User: The surface this nanobody covers on dihydrodipicolinate reductase from Alphaproteobacteria is mostly strands, with some loops, and mixes hydrophobic side chains with several arginines.

The target sequence is: MKKFGFKFILFFLIASPIIASETTISERPDFENLVKDKKLERFLISLSVTSDGKIEGSAAGRDVSGDWNWIDGYFCRTLMWGERELKYNCQKVTFDGRRLRFISDRGAGQSASFALR

The starting nanobody is: QVQLVESGGGLVQAGGSLRLSCAASGFISSIIYVAWFRRAPGKEREFVAAIIFYNDKTFYTDSVKGRFTISRDHAKNTVSLQMNSLRPEDTAVYYCATILAVDLDDYWGQGTRVTVSA

Predicted starting complex, target first:
């Protein structure tokens, strides 16, 4: 009872189904408010996205740097991983209340999801 | 686009061993790391082990250190997870995952089931 009952009661209290729906972030100020003073983190990756249009951080032991702008509802960015240049991309941004997701090719491509810390 | 295919899962007795394999195809030169994650019944997915491709540095979660070994075959573009001294709590679906330097996007395999019987 203690182990199973406690976990069941805890899940019941927090498992009221808040259906985690993703909301598209279409306005620059809304995006900036989400990332302000936060690290965007996932395994071996930690990034900062600042209102002056910079991206800084690390991925797998190498520096990440880049520039971003908000264009027509999309997060458009350049990135370097160490000395390797990533493809320029405009990304659709979604938020589910916990994680920020960047979907490449204006929403048609692959995605990366980050915790806000 | 990269594709990841896991293999080597199955049923094994406690104390036994399994070797998982993650075969990667496409964009091999862009792979930053390959990692293994696992999801046990009723739990969230958790990190197990990773290997960084440019320097072969490895990482392990504490509960598997000394029992699991991640390695890669540079010629075959495969990443293996050797799992020794298996315990029932190692029972999970094991996923390999990668991130590519071309986009820093997440790529996941379909998973392979590991069941460790008492």

With residues numbered sequentially along each chain, not by an antibody scheme, how should I read the results?

Expert: All structures here are modeled, so every effect on binding is a prediction, not a measurement. Each mutant is compared with the template, the best design so far.

User: What do I32R, F59Y and D103E do together?

Expert: They are predicted to be very harmful. In the template, binder Ile32 rests on target Trp81, binder Phe59 on target Leu44, and the backbone of binder Asp103 hydrogen-bonds to target Arg77. The mutant cannot be placed reliably, so its contacts are unknown and no single edit can be blamed.

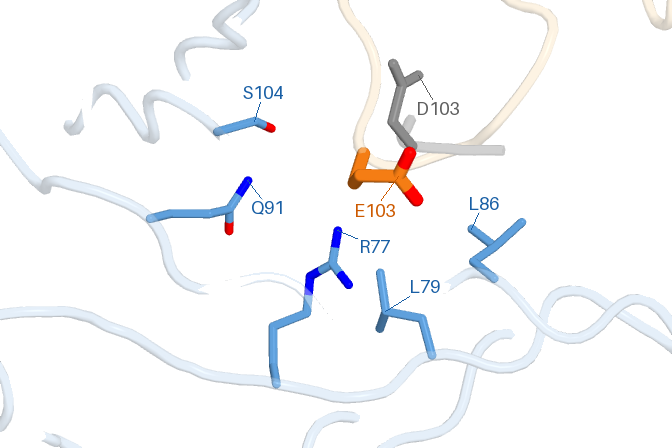
D103E is shown with the old side chain gray, the new one orange, and target residues including Arg77 and Leu79 blue. Throughout, dashed lines are the polar contacts of just the one model drawn; the text follows the consensus of the predictions, so the two can differ.

User: What about I32Y with A35F?

Expert: This mutant scores far below the template. Both edits enlarge CDR1 side chains, one lying against target Trp81 and one grazing target Phe43. Crowding is possible, but the modeled complex is too uncertain to show it.

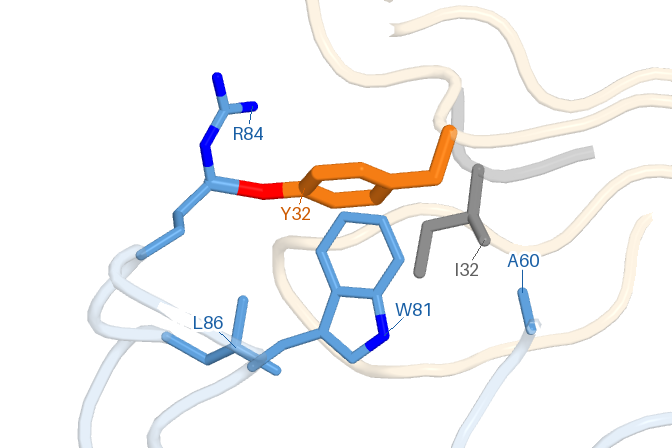
I32Y is shown near target Ala60, Trp81, Arg84 and Leu86.

User: And I99R, in CDR3?

Expert: Predicted affinity decreases sharply. Binder Ile99 lies against target Arg42. The new arginine reaches target Ile45 and the Phe43 backbone, but puts its positive charge beside Arg42, which probably repels it. Binder Tyr33 and Asp103 also lose hydrogen bonds.

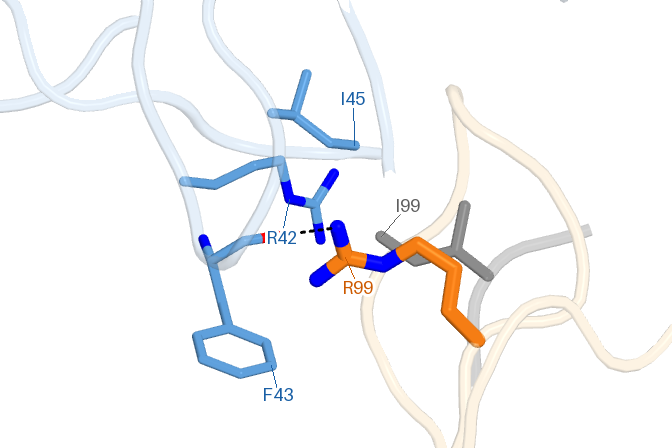
I99R is shown with target Arg42, Phe43 and Ile45.

User: How does the uncharged I99N fare?

Expert: It is expected to be a weaker binder. Asparagine only brushes target Arg42 and Ile45. Binder Ser30 gains a hydrogen bond to target Arg84, apparently too little to replace isoleucine's nonpolar packing.

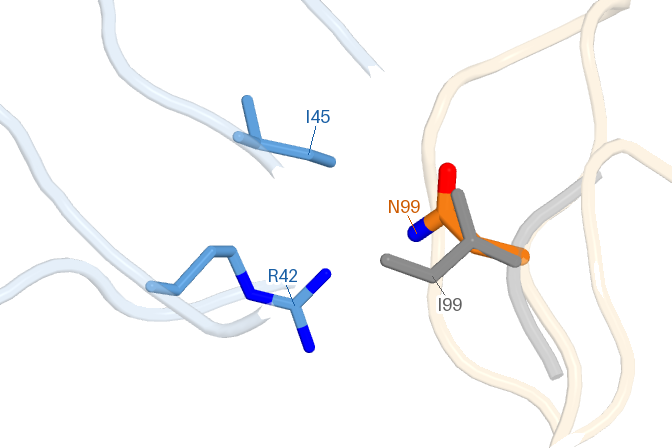
I99N is shown beside target Arg42 and Ile45.

User: What does Y33G do?

Expert: It is predicted to be very harmful. Binder Tyr33 covers target Phe43 and Leu44 and hydrogen-bonds to the Phe43 backbone. Glycine keeps none of this, and the nanobody shifts, gaining some CDR3 contacts but losing packing on target Leu44 and Trp81. The tyrosine seems to anchor the binder on this loop.

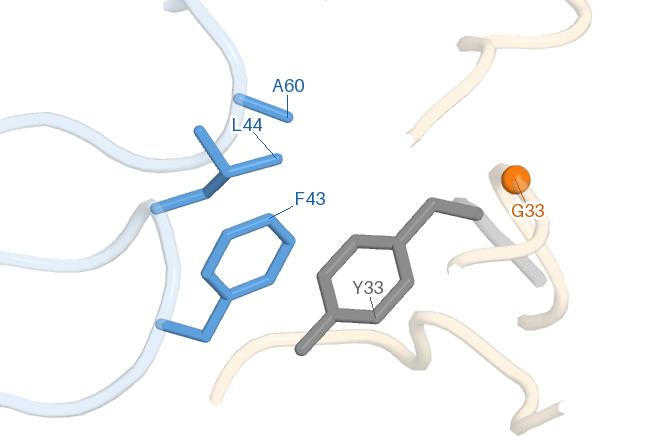
Y33G is shown with target Phe43, Leu44 and Ala60.

User: What about I99Q?

Expert: It scores far below the template. Glutamine merely skims target Arg42, Ile45 and Ala112, and binder Tyr33 loses its hydrogen bond. As with asparagine, a polar amide seems a poor substitute for isoleucine's hydrocarbon.

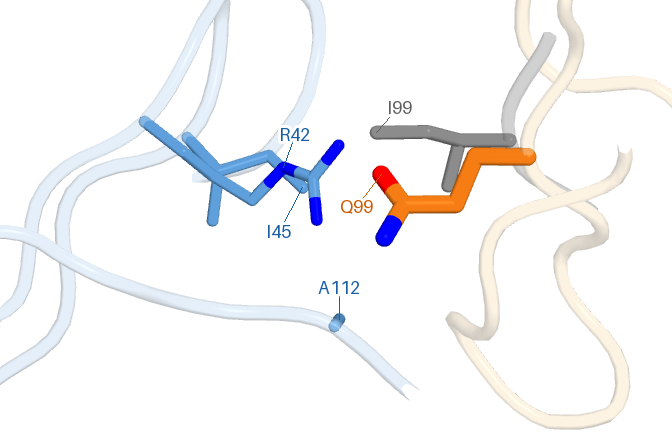
I99Q is shown near target Arg42, Ile45 and Ala112.

User: And S30G, Y33W and A35S?

Expert: Predicted affinity decreases greatly. Binder Trp33 retains target Phe43 and Leu44 and adds Ile45 and Ala60, but lacks tyrosine's hydrogen bond. Binder residue 35 loses its light touch on Phe43, while residue 30 still grazes target Arg84. Broader contact does not compensate, though the edits' effects cannot be separated.

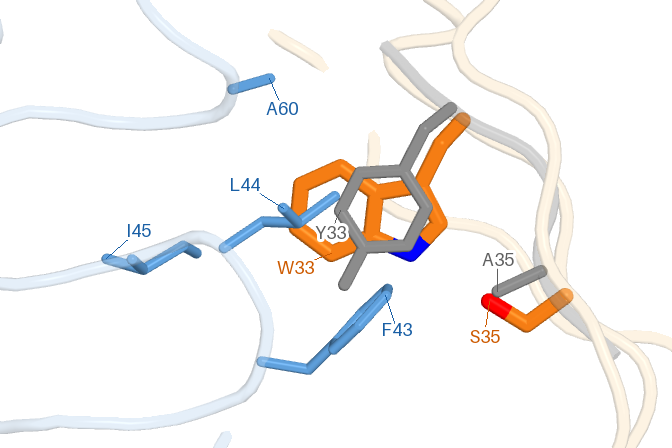
Y33W and A35S are shown with target Phe43, Leu44, Ile45 and Ala60.

User: What does L100I do?

Expert: It is predicted to be helpful, and this mutant becomes the template. Neither side chain makes lasting contact with the target. Binder Ser30 gains a hydrogen bond to target Arg84, while binder Tyr33 loses its bond to target Phe43. That exchange does not clearly explain the gain.

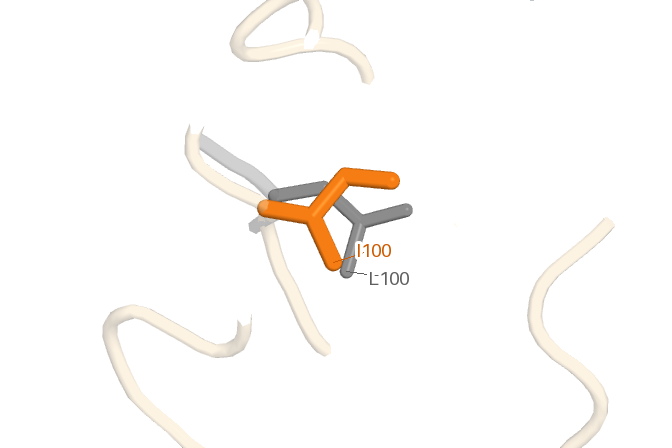
L100I is shown with no target residue close enough to draw.

User: How about F59Y, A101P and Y107V?

Expert: The mutant is expected to be a much weaker binder. The original side chains meet target Leu44, Trp81 with Arg84, and Gln110, respectively. No dependable arrangement emerges for their replacements. Proline might distort CDR3, but nothing isolates it.

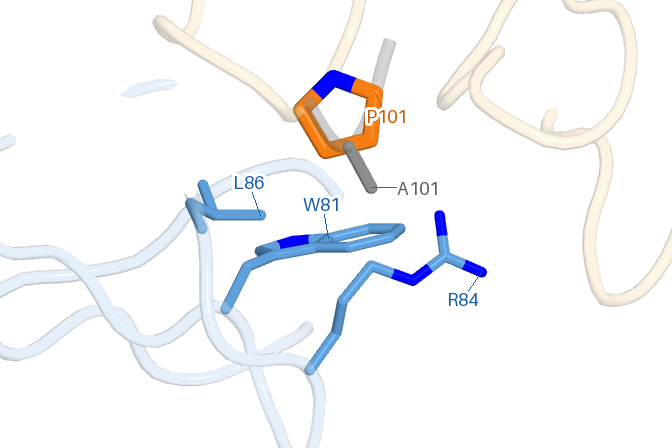
A101P is shown near target Trp81, Arg84 and Leu86.

User: And Y54F, in CDR2?

Expert: Predicted affinity decreases. The ring still sits against target Arg62 and Trp81, but without the hydroxyl it cannot bond to the backbone of target Ala60. That loss probably explains the drop, even though binder Tyr33 recovers its hydrogen bond.

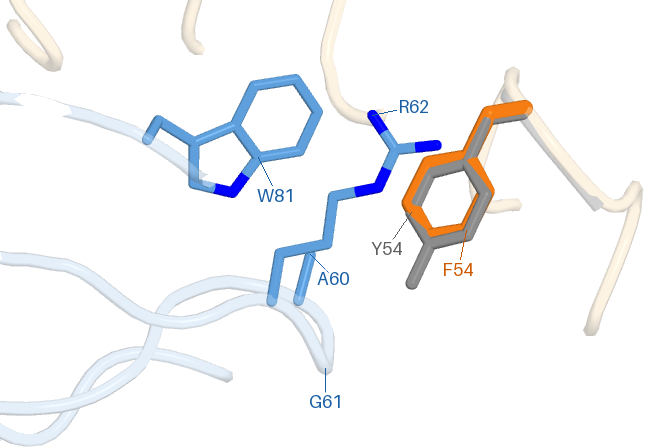
Y54F is shown with target Ala60, Gly61, Arg62 and Trp81.

User: What happens with I99V and L104V?

Expert: This mutant scores above the template and replaces it, keeping L100I. Binder residue 99 eases off target Ile45. Binder residue 104 moves from target Leu86 to Gln110, retaining its backbone bond to target Arg42. As the nanobody shifts, its Phe37 and Tyr33 regain packing and a hydrogen bond, respectively, with target Phe43, while its Ile52 and Phe59 leave target Leu44. The smaller side chains may allow a better overall fit, but the credit belongs to the pair.

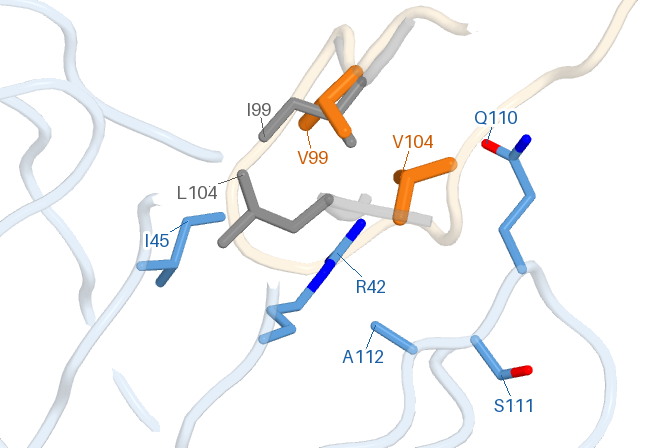
L104V and I99V are shown near target Arg42, Ile45 and Gln110, with the old binder laid onto the new pose.

User: What about F53G?

Expert: It is predicted to be harmless, scoring about level with the template, which stays unchanged. Neither residue engages the target consistently, so the ring appears dispensable.

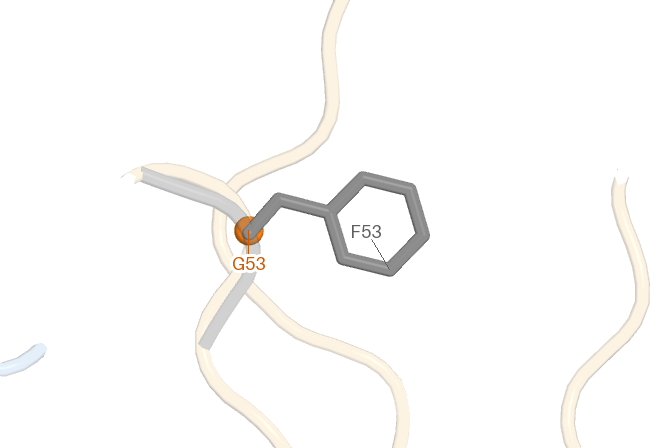
F53G is shown with no target residue within drawing distance.

User: And D105V?

Expert: Predicted affinity decreases steeply. In this template, binder Asp105 forms a salt bridge with target Arg101, touches Ala112, and hydrogen-bonds to the backbones of Ser111 and Ser113. Valine trades all this for contact with target Gln110, suggesting that the site needs the polar network.

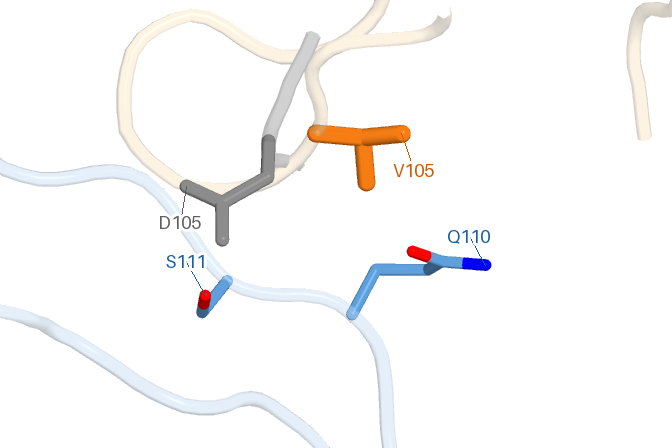
D105V is shown near target Gln110 and Ser111, with the old binder laid onto the new pose.

User: How do A101W, V102I and D103W fare?

Expert: Together they are predicted to be very harmful. Binder residue 101 remains marginal, and residue 102 keeps target Arg42 and Trp81 while exchanging Leu79 for Ile45 and Ala59. Binder Trp103 spreads across a largely hydrophobic patch including target Leu47, Leu79 and Phe114, and bonds to Gln91. However, the salt bridges from binder Asp103 to target Arg77 and binder Asp105 to target Arg101 disappear, which may outweigh the added packing.

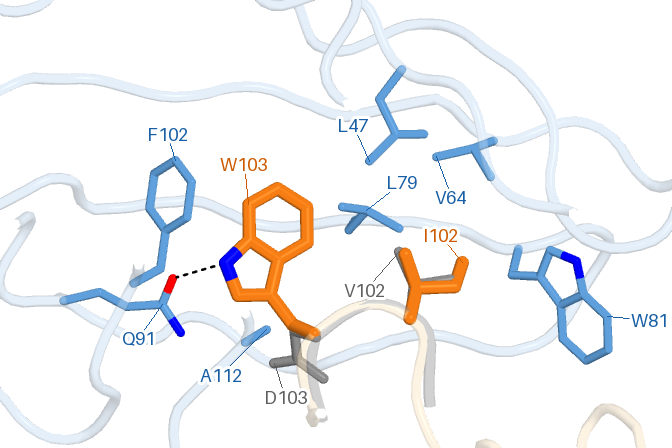
D103W and V102I are shown among target residues including Leu47, Leu79, Trp81 and Gln91.

User: What about D56G, V99L and V104F?

Expert: The mutant scores below the template. Binder residue 56 stays off the target, and binder Leu99 settles against target Ile45. Binder Phe104 leaves target Gln110 for the hydrophobic surface around Val64, Leu79 and Trp81. The nanobody shifts, and its Val102 loses target Leu79 and the backbone bond to Arg42, so the new ring may be displacing a useful neighbor.

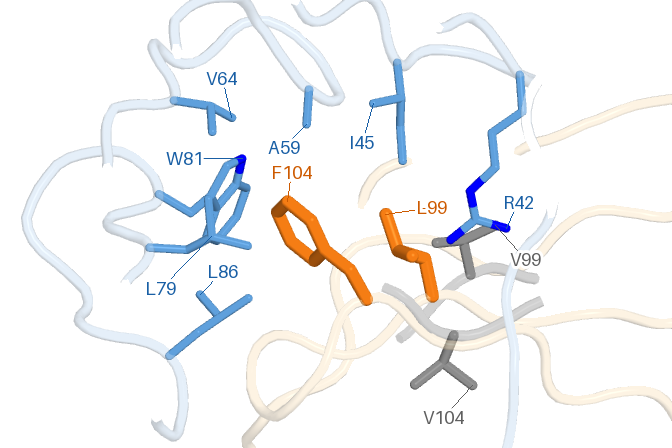
V104F and V99L are shown with target residues including Arg42, Ile45, Leu79 and Trp81.

User: And Y33I with D103T?

Expert: This is expected to be a far weaker binder. Binder Ile33 touches target Leu44 and Ala60 but gives up Phe43. Binder Thr103 makes only glancing contacts in place of the salt bridge to target Arg77. Either loss could be responsible.

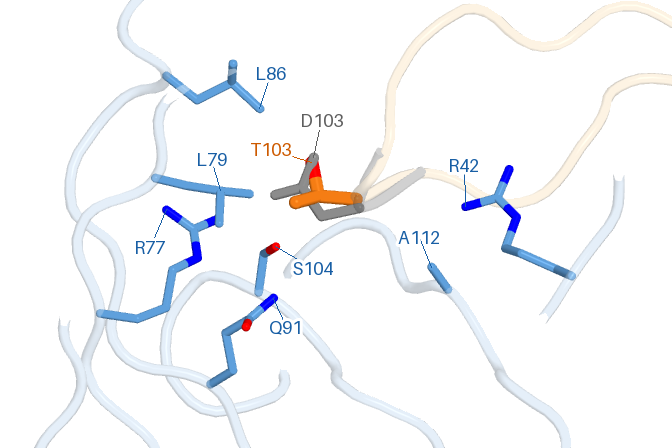
D103T is shown near target residues including Arg42, Arg77, Leu79 and Leu86.

User: What does D105S do?

Expert: It scores far below the template. Serine keeps hydrogen bonding to target Ser111 but loses Arg101, Ala112 and Ser113. Taken with valine, this suggests that polarity alone is insufficient and aspartate's charge matters.

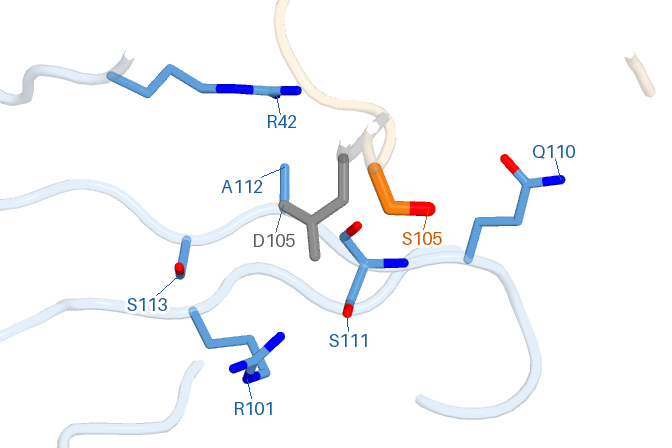
D105S is shown with target residues including Arg101, Ser111 and Ser113.

User: How about F53G, Y54W and T58I?

Expert: Predicted affinity increases, and these edits join the template. Binder Trp54 keeps target Arg62 and Trp81 and makes the hydrogen bond to the Ala60 backbone that Tyr54 no longer has in the preceding template. Binder residues 53 and 58 remain off the interface, and binder Tyr33 loses its hydrogen bond. Tryptophan is a plausible contributor, since F53G alone changes little, but it is not separated from T58I.

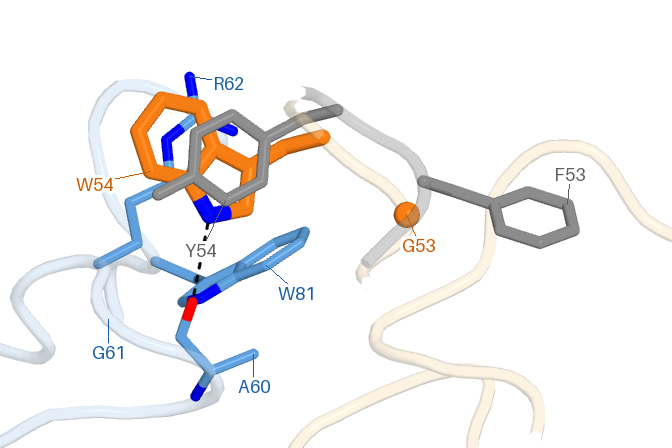
Y54W and F53G are shown with target Ala60, Gly61, Arg62 and Trp81.

User: Which design is best overall?

Expert: That last mutant, carrying F53G, Y54W, T58I, I99V, L100I and L104V. Its predicted affinity is far above the start's, and its interface is modeled with confidence.

Its sequence is: QVQLVESGGGLVQAGGSLRLSCAASGFISSIIYVAWFRRAPGKEREFVAAIIGWNDKIFYTDSVKGRFTISRDHAKNTVSLQMNSLRPEDTAVYYCATVIAVDVDDYWGQGTRVTVSA

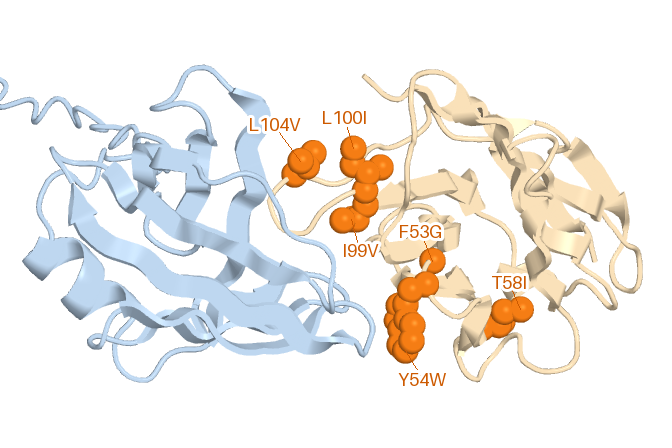
The final complex is shown with the target pale blue, the binder pale orange, and side chains that differ from the start as orange spheres.

User: So what does this target want from a binder?

Expert: The predictions favor aspartates at binder positions 103 and 105, facing target Arg77 and Arg101, with the cleanest evidence at 105. Around them, they favor compact nonpolar residues: isoleucine at 100 and valines at 99, 102 and 104, the latter two bonding through their backbones to target Arg42.

They also favor aromatics on the target's loops. Binder Tyr33, supported by framework Phe37 and Phe47, covers target Phe43. Binder position 54 suits a ring that can donate a hydrogen bond to target Ala60 while lying against Arg62 and Trp81.

They disfavor positive charge or polar amides at binder position 99, stripping the side chain from 33, and replacing the aspartates. Mutants with bulky aromatics at 103 or 104 touch more of the target there yet are predicted to bind more weakly, so extra packing appears a poor trade for salt bridges and backbone hydrogen bonds.